# Substitutions in a minibinder against a bacterial Hint domain protein

The target is a bacterial Hedgehog/Intein (Hint) domain-containing protein.

Target sequence: MTIQAGDILSYSGEKTTIATEPLKSYLETRSDVGFIYKSTALVRGYIGTWEIKSKKLYLVSLAGFIENNEKVDLNYLFPNKTEVFADWFSGDIRIPEGELLEKINLGYASVFEKDRILTIKEGILISETVKNNTKSNNINHN

Starting binder sequence: QDEEDEALDFFYDALDDGEIDEDITYEELEDILEDIAKYLEDKGRSDSYTFQVKQFFIYAYFMYLFEVQENQ

A model of the two together, with the target as the first chain:
């Protein structure tokens, strides 16, 4: 019931939603920022739009609501920037692909046949792999 | 992108038809998304394609709320 709407990524001429929140760890350092709940599908209260170009992950736009339903954009978090290199982010950007194997109504937890994994280290794309979940599903030993 | 384009078509049709506005409940939004999913499944779209169309539809709705915001 609470599957979340993902941020948007443009990479290699393709545009997709992602099952990772690259802005989350940055926001944890910003005690002055409180995005408000807007729907059960968007508990975080914002959507970021990202680009990967020349192996670098950029935040290129932001749409969010804060206290008193005030609208904010990228300038709110990063004044006078048209794009921001995401040097705070290290982790995997997950893009589900193929058939749905298990629907899980919690965030981004649903299991698809495959995950495209973009591994980011301090904003730099260092690898791109495809994880096949069908073999793991067949074994299913937790 | 095909998923985004199709989602925008669905969204603007729903907006034009009055099925969606700034006061729609989440339950009503989920009903629209389920209808879209059934349509796409009948057209033979993959589960991940259908998932992405639903995601872009929700994005379009969020941006609609953002545009009609209350702080003016």
């Amino acid at each position: 019931m609470t599957i979340q709407a993902g941020d948007i990524l443009s990479y290699s001429g393709e545009k997709t939603t992602i099952a990772t929140e690259p802005l989350k760890s940055y926001l944890e350092t910003r005690s002055d920022v409180g995005f408000i709940y807007k729907s059960t599908a968007l508990v975080r209260g914002y959507i970021g739009t990202w680009e990967i170009k020349s192996k670098k992950l950029y935040l290129v736009s932001l749409a969010g609501f804060i206290e008193n339903n005030e609208k904010v954009d990228l300038n709110y978090l990063f004044p006078n920037k048209t794009e921001v290199f995401a040097d705070w982010f290290s982790g995997d950007i997950r893009i589900p692909e193929g058939e749905l194997l298990e629907k899980i109504n919690l965030g981004y937890a649903s299991v698809f046949e495959k995950d495209r994994i973009l591994t980011i280290k301090e904003g730099i794309l260092i690898s791109e792999t495809v994880k096949n979940n069908t073999k793991s599903n067949n074994i299913n030993h937790n | 992108q095909d998923e985004e384009d199709e989602a925008l078509d669905f969204f603007y049709d729903a907006l034009d038809d009055g099925e969606i506005d700034e006061d729609i409940t989440y339950e009503e939004l989920e009903d629209i998304l389920e209808d879209i999913a059934k349509y796409l499944e009948d057209k033979g779209r993959s589960d991940s394609y259908t998932f992405q169309v639903k995601q872009f539809f929700i994005y379009a709705y969020f941006m609609y709320l953002f545009e009609v915001q209350e702080n003016q």

All structures and binding outcomes here are computed predictions, not measurements.

## Gln1→Met, Glu30→Asp and Asn71→Thr

Q: How do these binder substitutions change predicted affinity for the target?

A: They are predicted to lower it greatly. Binder Gln1 rests against target Lys15, and methionine loses that contact. Position 30 has no steady partner before or after, and position 71 only grazes the target. These small changes do not explain so large a drop. The starting design remains the baseline.

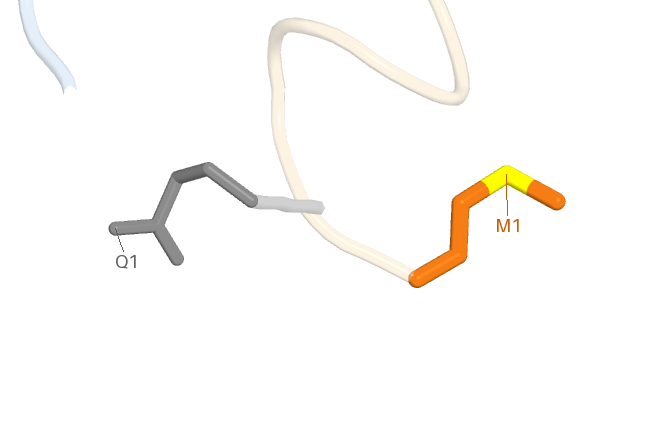
Gln1→Met, with the old binder overlaid on the new pose; old side chains are gray, new ones orange and target residues blue, though none is close enough to appear here. Throughout, dashed lines are the polar contacts of just the one model drawn; the text follows the consensus of the predictions, so the two can differ.

## Phe66→Trp and Glu70→Asp

Q: Is this candidate expected to bind less well than the baseline?

A: No; better binding is predicted. In the binder's third helix, Phe66 lies against target Ala63, Phe65, Lys71 and Val72. Tryptophan keeps these partners, reaches target Gly64 and Asp73, and adds hydrogen bonds to the backbone of Gly64 and Val72. Its larger ring and NH donor probably account for the gain, since binder position 70 makes no lasting contact, although neither substitution is tested alone. Both enter the baseline.

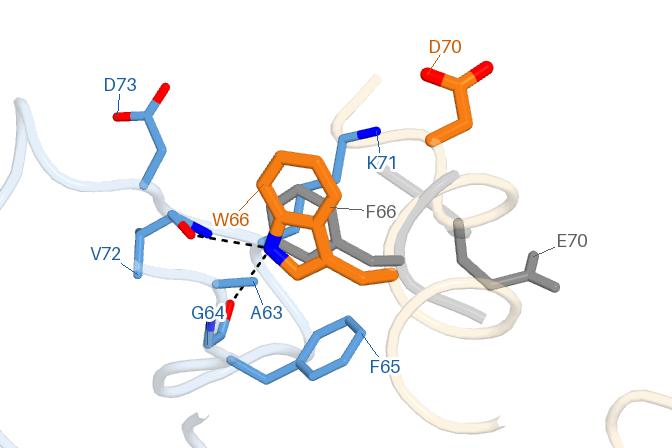
Phe66→Trp and Glu70→Asp, with target Gly64, Phe65, Lys71 and Val72.

## Tyr26→Arg, Asp47→Tyr and Ser48→Asn

Q: Would these substitutions hurt the binder's modelled grip?

A: Yes, they are predicted to weaken it sharply. Binder Arg26 keeps target Thr40 but loses Thr2. Binder Tyr47 removes a negative charge near target Glu99, yet gives up a hydrogen bond to the Leu100 backbone. Binder Asn48 trades serine's bonds with target Gly98 for one to Pro96. Disturbed bonding along this target segment may be the cost. The baseline stays.

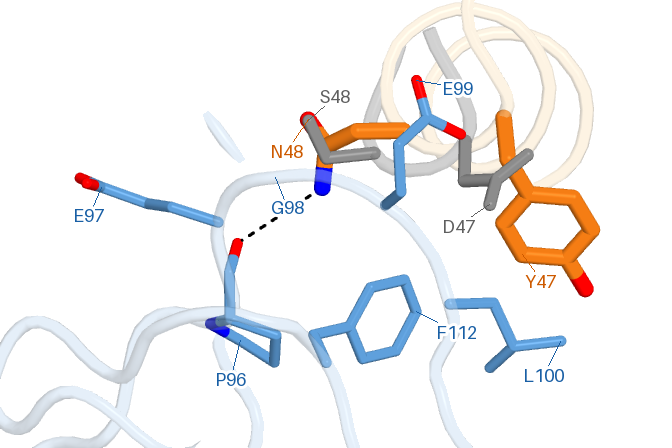
Ser48→Asn and Asp47→Tyr, with target Pro96 through Leu100 and Phe112.

## Gln52→Leu and Phe56→Trp

Q: What does this pair do to computed affinity?

A: Predicted affinity is about unchanged. Binder Leu52 cannot make glutamine's hydrogen bonds to target Thr16 and Thr17, while binder Trp56 still covers target Ile8, Lys15 and Thr17. Either those bonds matter little or other changes offset their loss. Neither substitution is kept.

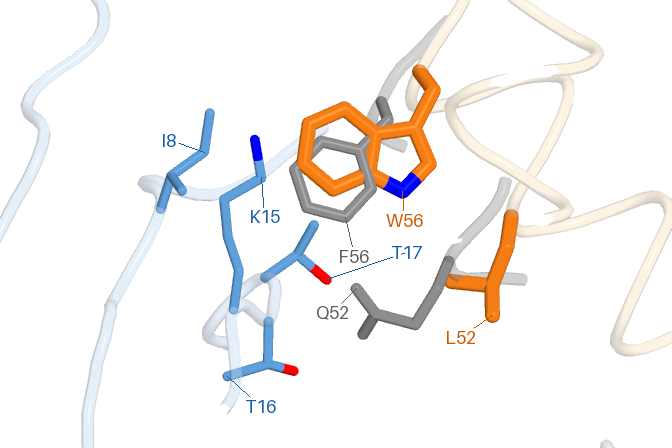
Phe56→Trp and Gln52→Leu, with target Ile8, Lys15, Thr16 and Thr17.

## Phe56→Leu and Leu65→Lys

Q: Is this candidate predicted to bind less tightly than the baseline?

A: Yes, it is predicted to bind more weakly. Binder Phe56 spans target Ile8 and Lys15 through Thr17, whereas leucine only brushes Ile8 and Lys15. Binder Lys65 also loses most of leucine's contact with target Phe65. Reduced nonpolar packing at either site could be responsible, and the pair is dropped.

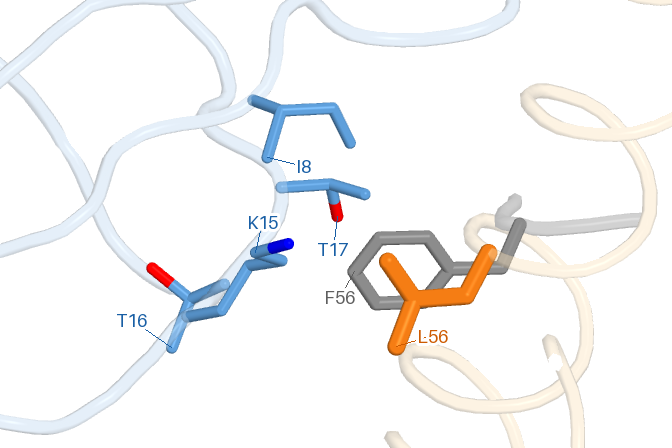
Phe56→Leu, with target Ile8, Lys15, Thr16 and Thr17.

## Asp47→Asn, Tyr59→Gly and Gln69→Asn

Q: Would this combination loosen the binder's predicted hold?

A: Yes, modelled binding is far weaker. The new asparagines preserve most of the old contacts, but Gly59 removes the binder ring that sits on target Ile8 and Ile47. Glycine also tends to destabilize helices, making it the likeliest cause. The baseline is unchanged.

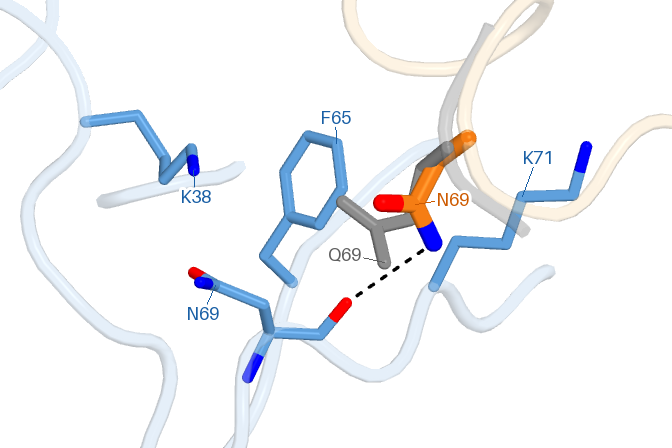
Gln69→Asn, with target Lys38, Phe65, Asn69 and Lys71.

## Gln52→Ala, Trp66→Glu and Gln69→Ser

Q: How does modelled affinity respond to these substitutions?

A: It is predicted to fall steeply. The candidate has no reliable bound arrangement, so its contacts are unknown. Alanine cannot reproduce binder Gln52's side-chain hydrogen bonds, and glutamate seems a poor replacement for tryptophan against target Ala63, Phe65 and Val72. Nothing carries forward.

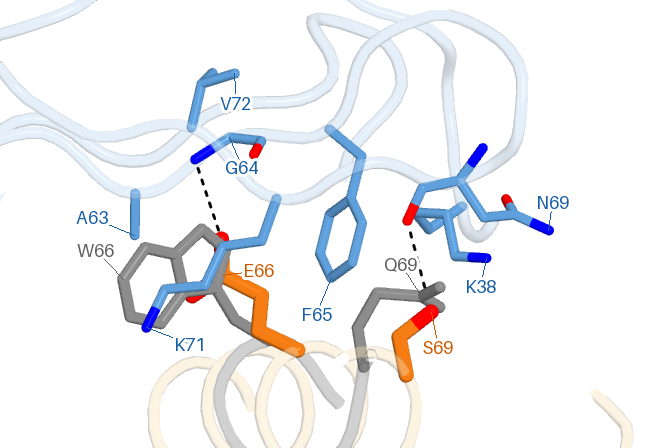
Trp66→Glu and Gln69→Ser, with target Ala63, Phe65, Asn69 and Lys71.

## Phe62→Gln and Leu65→Met

Q: Is binding expected to be poorer than the baseline's?

A: Yes, much poorer binding is predicted. Binder Phe62 occupies a largely hydrophobic patch formed by target Leu42, Gly45, Tyr46, Ile47, Ala63 and Phe65. Glutamine retains only Leu42 and Ile47, and a new hydrogen bond to target Ser39 apparently fails to compensate. Binder Met65 also scarcely reaches target Phe65. Both are discarded.

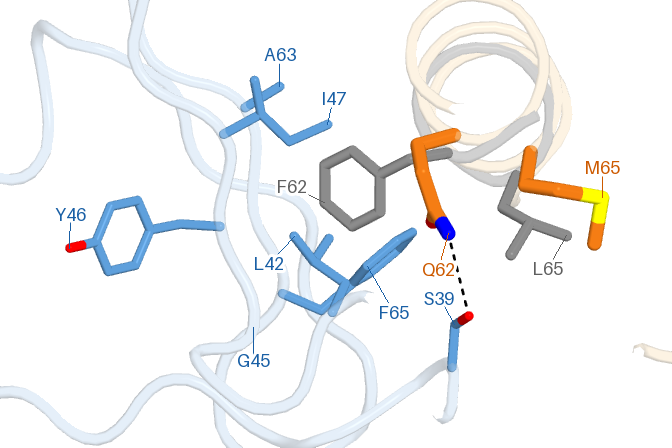
Phe62→Gln and Leu65→Met, with target Ser39, Leu42, Ile47 and Phe65.

## Phe62→Val and Leu65→Trp

Q: Would this pair hurt the binder's modelled grip?

A: Yes, a large loss is predicted. Binder Val62 is nonpolar but reaches only target Leu42 and Ile47, and binder Trp65 merely skims target Phe65. This suggests that position 62 needs size as well as hydrophobicity, though position 65 may contribute. The baseline stands.

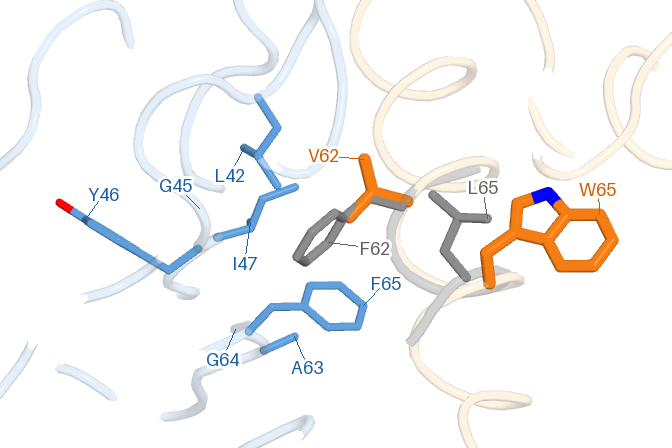
Phe62→Val and Leu65→Trp, with target Leu42, Ile47, Ala63 and Phe65.

## Tyr61→Ala, Phe62→Leu and Met63→Trp

Q: How do these neighboring substitutions change predicted affinity?

A: Computed affinity drops greatly, and the binder cannot be placed with confidence. In the baseline, binder Tyr61 has no steady target partner, Phe62 covers the hydrophobic patch, and Met63 touches target Ala63. Losing the Phe62 ring or crowding its neighbor could matter, but no dependable new contacts settle this. The candidate is set aside.

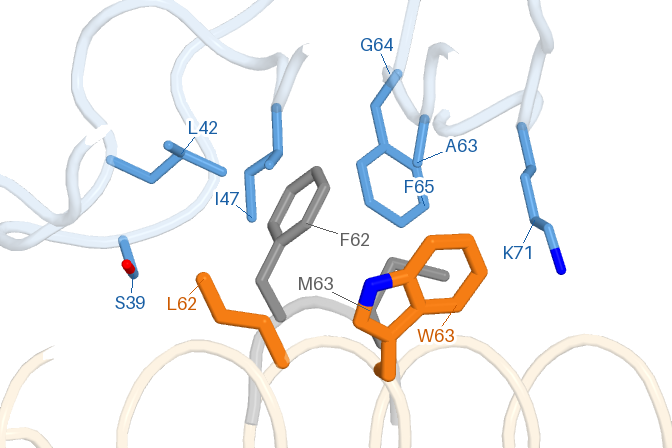
Phe62→Leu and Met63→Trp, with target Leu42, Ile47, Ala63 and Phe65.

## Gln55→Ile and Trp66→Ile

Q: Is this candidate expected to bind less well than the baseline?

A: Yes, it is predicted to bind far more weakly, and no trustworthy pose emerges. Binder Gln55 normally hydrogen-bonds to target Gln4, Gly6 and Thr17, and binder Trp66 to target Gly64 and Val72. Isoleucine side chains cannot form such bonds, which may explain the loss. Neither is retained.

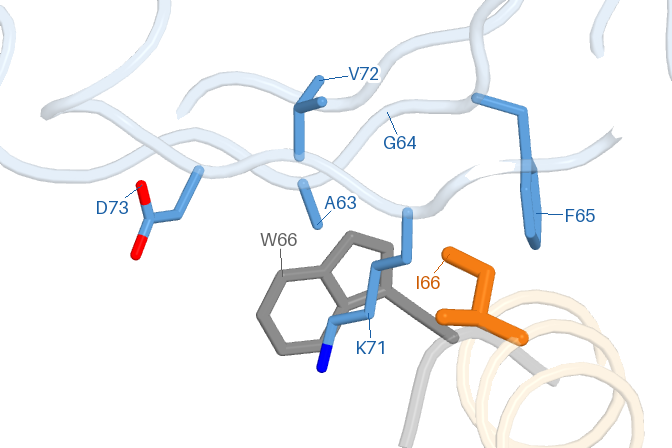
Trp66→Ile, with target Gly64, Phe65, Lys71 and Val72.

## Asp42→Gly and Ser46→Glu

Q: Would these substitutions weaken the binder's modelled hold?

A: No, they are predicted to improve it. Binder position 42 makes no steady contact in either form. In the adjoining loop, Ser46 hardly reaches target Glu99, while glutamate settles against target Gly98. It also approaches the like charges of target Glu99 and Glu113, so the contacts do not clearly explain the gain. Both substitutions join the baseline.

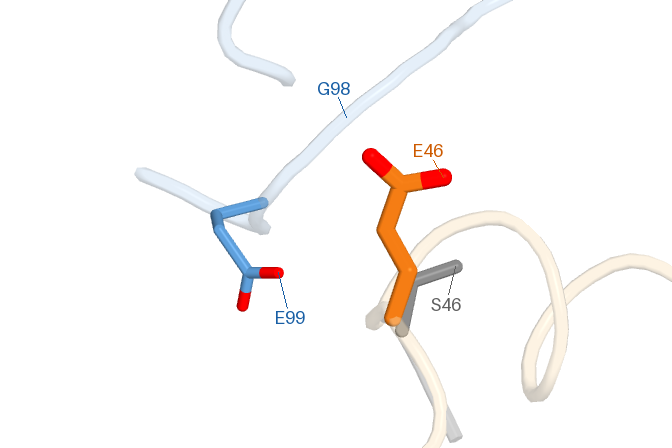
Ser46→Glu, with target Gly98 and Glu99.

## Tyr26→Asp, Phe51→Tyr and Ile58→Leu

Q: How does this combination alter computed affinity?

A: It raises predicted affinity. In the binder's second helix, Tyr26 simply leans on target Ala41, whereas aspartate hydrogen-bonds to target Ser39 and Thr40. A short carboxylate plausibly suits that loop's hydroxyl and backbone donors. Binder Tyr51 keeps target Pro96 and Phe112, and binder Leu58 adds target Ala41 to Ala5. Binder Leu29, Glu30 and Leu33 also meet target Met1. The credit cannot be divided, and all three substitutions carry forward.

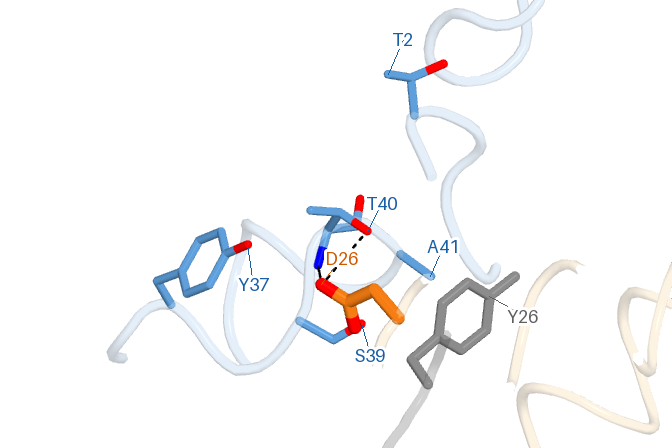
Tyr26→Asp, with target Ser39, Thr40 and Ala41.

## Ser48→Leu, Phe62→Asn and Trp66→Gln

Q: Is this candidate expected to bind more weakly than the baseline?

A: Yes, its predicted binding is much weaker. Binder Leu48 loses the hydrogen bonds to target Gly98, binder Asn62 keeps only target Leu42 and Ile47, and binder Gln66 loses target Val72 and Asp73. Smaller polar groups probably cannot replace the rings' broad packing. The baseline stays.

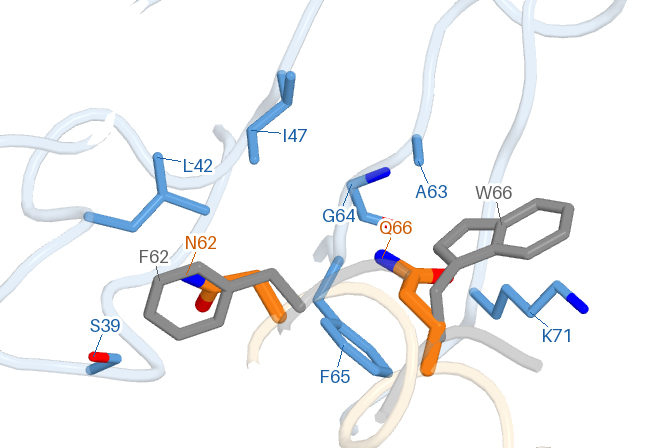
Trp66→Gln and Phe62→Asn, with target Leu42, Ile47, Gly64 and Phe65.

## Glu4→Val, Glu34→Ala and Ser48→Gly

Q: Would these changes hurt the binder's modelled grip?

A: No, predicted binding holds about steady. Binder Val4 gives up a salt bridge to target Lys15, and binder Ala34 loses a glancing contact with target Lys103. Binder Gly48 sheds serine's packing but keeps the backbone-to-backbone bond with target Gly98. The lost contacts appear dispensable, but the candidate is not adopted.

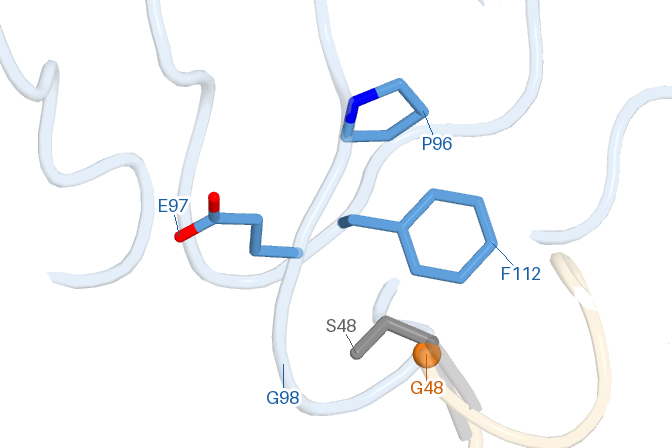
Ser48→Gly, with target Pro96, Glu97, Gly98 and Phe112.

## Ser48→Ile, Leu58→Glu and Trp66→Asp

Q: What happens to computed affinity with these substitutions?

A: It is predicted to fall sharply. Binder Ile48 keeps the backbone-to-backbone bond with target Gly98, but binder Glu58 loses target Ala41, and binder Asp66 retains only target Phe65 and Lys71, without tryptophan's hydrogen bonds. Placing charges against largely nonpolar surfaces is a likely cost. None is kept.

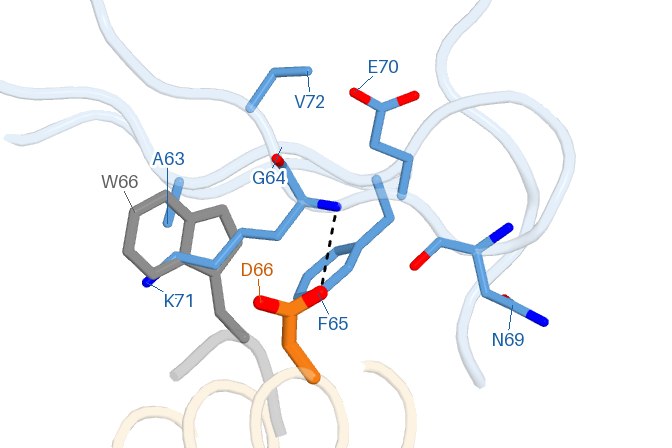
Trp66→Asp, with target Ala63, Phe65, Lys71 and Val72.

## The resulting design

The best design carries Tyr26→Asp, Asp42→Gly, Ser46→Glu, Phe51→Tyr, Ile58→Leu, Phe66→Trp and Glu70→Asp. It is predicted to bind far better than the start, through a confidently modelled interface.

Final binder sequence: QDEEDEALDFFYDALDDGEIDEDITDEELEDILEDIAKYLEGKGREDSYTYQVKQFFLYAYFMYLWEVQDNQ

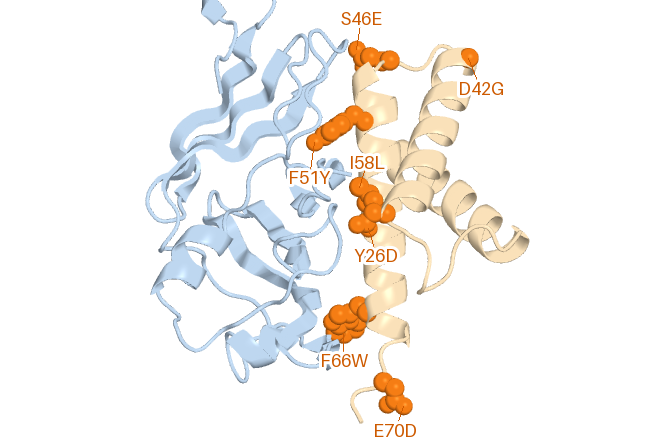
The final complex, with the target pale blue, the binder pale orange and side chains that differ from the start as orange spheres.

## What this target wants from a binder

The predictions favor large aromatic side chains along the binder's third helix. Binder Trp66 packs broadly and bonds to the backbone of target Gly64 and Val72. Binder Phe62 covers target Leu42 and Ile47, binder Tyr59 covers target Ile8 and Ile47, and a ring at binder position 56 lies across target Ile8, Lys15 and Thr17.

Around this core, the favored binder has aspartate at 26 for target Ser39 and Thr40, leucine at 58 for target Ala5 and Ala41, glutamine at 55 for the target Gln4 backbone, and a small residue at 48 whose backbone bonds to target Gly98. Because substitutions come in groups, each preference is an inference.

The predictions argue against smaller or charged replacements for binder Trp66, smaller aliphatic or polar replacements for Phe62, and removing the rings at 56 and 59.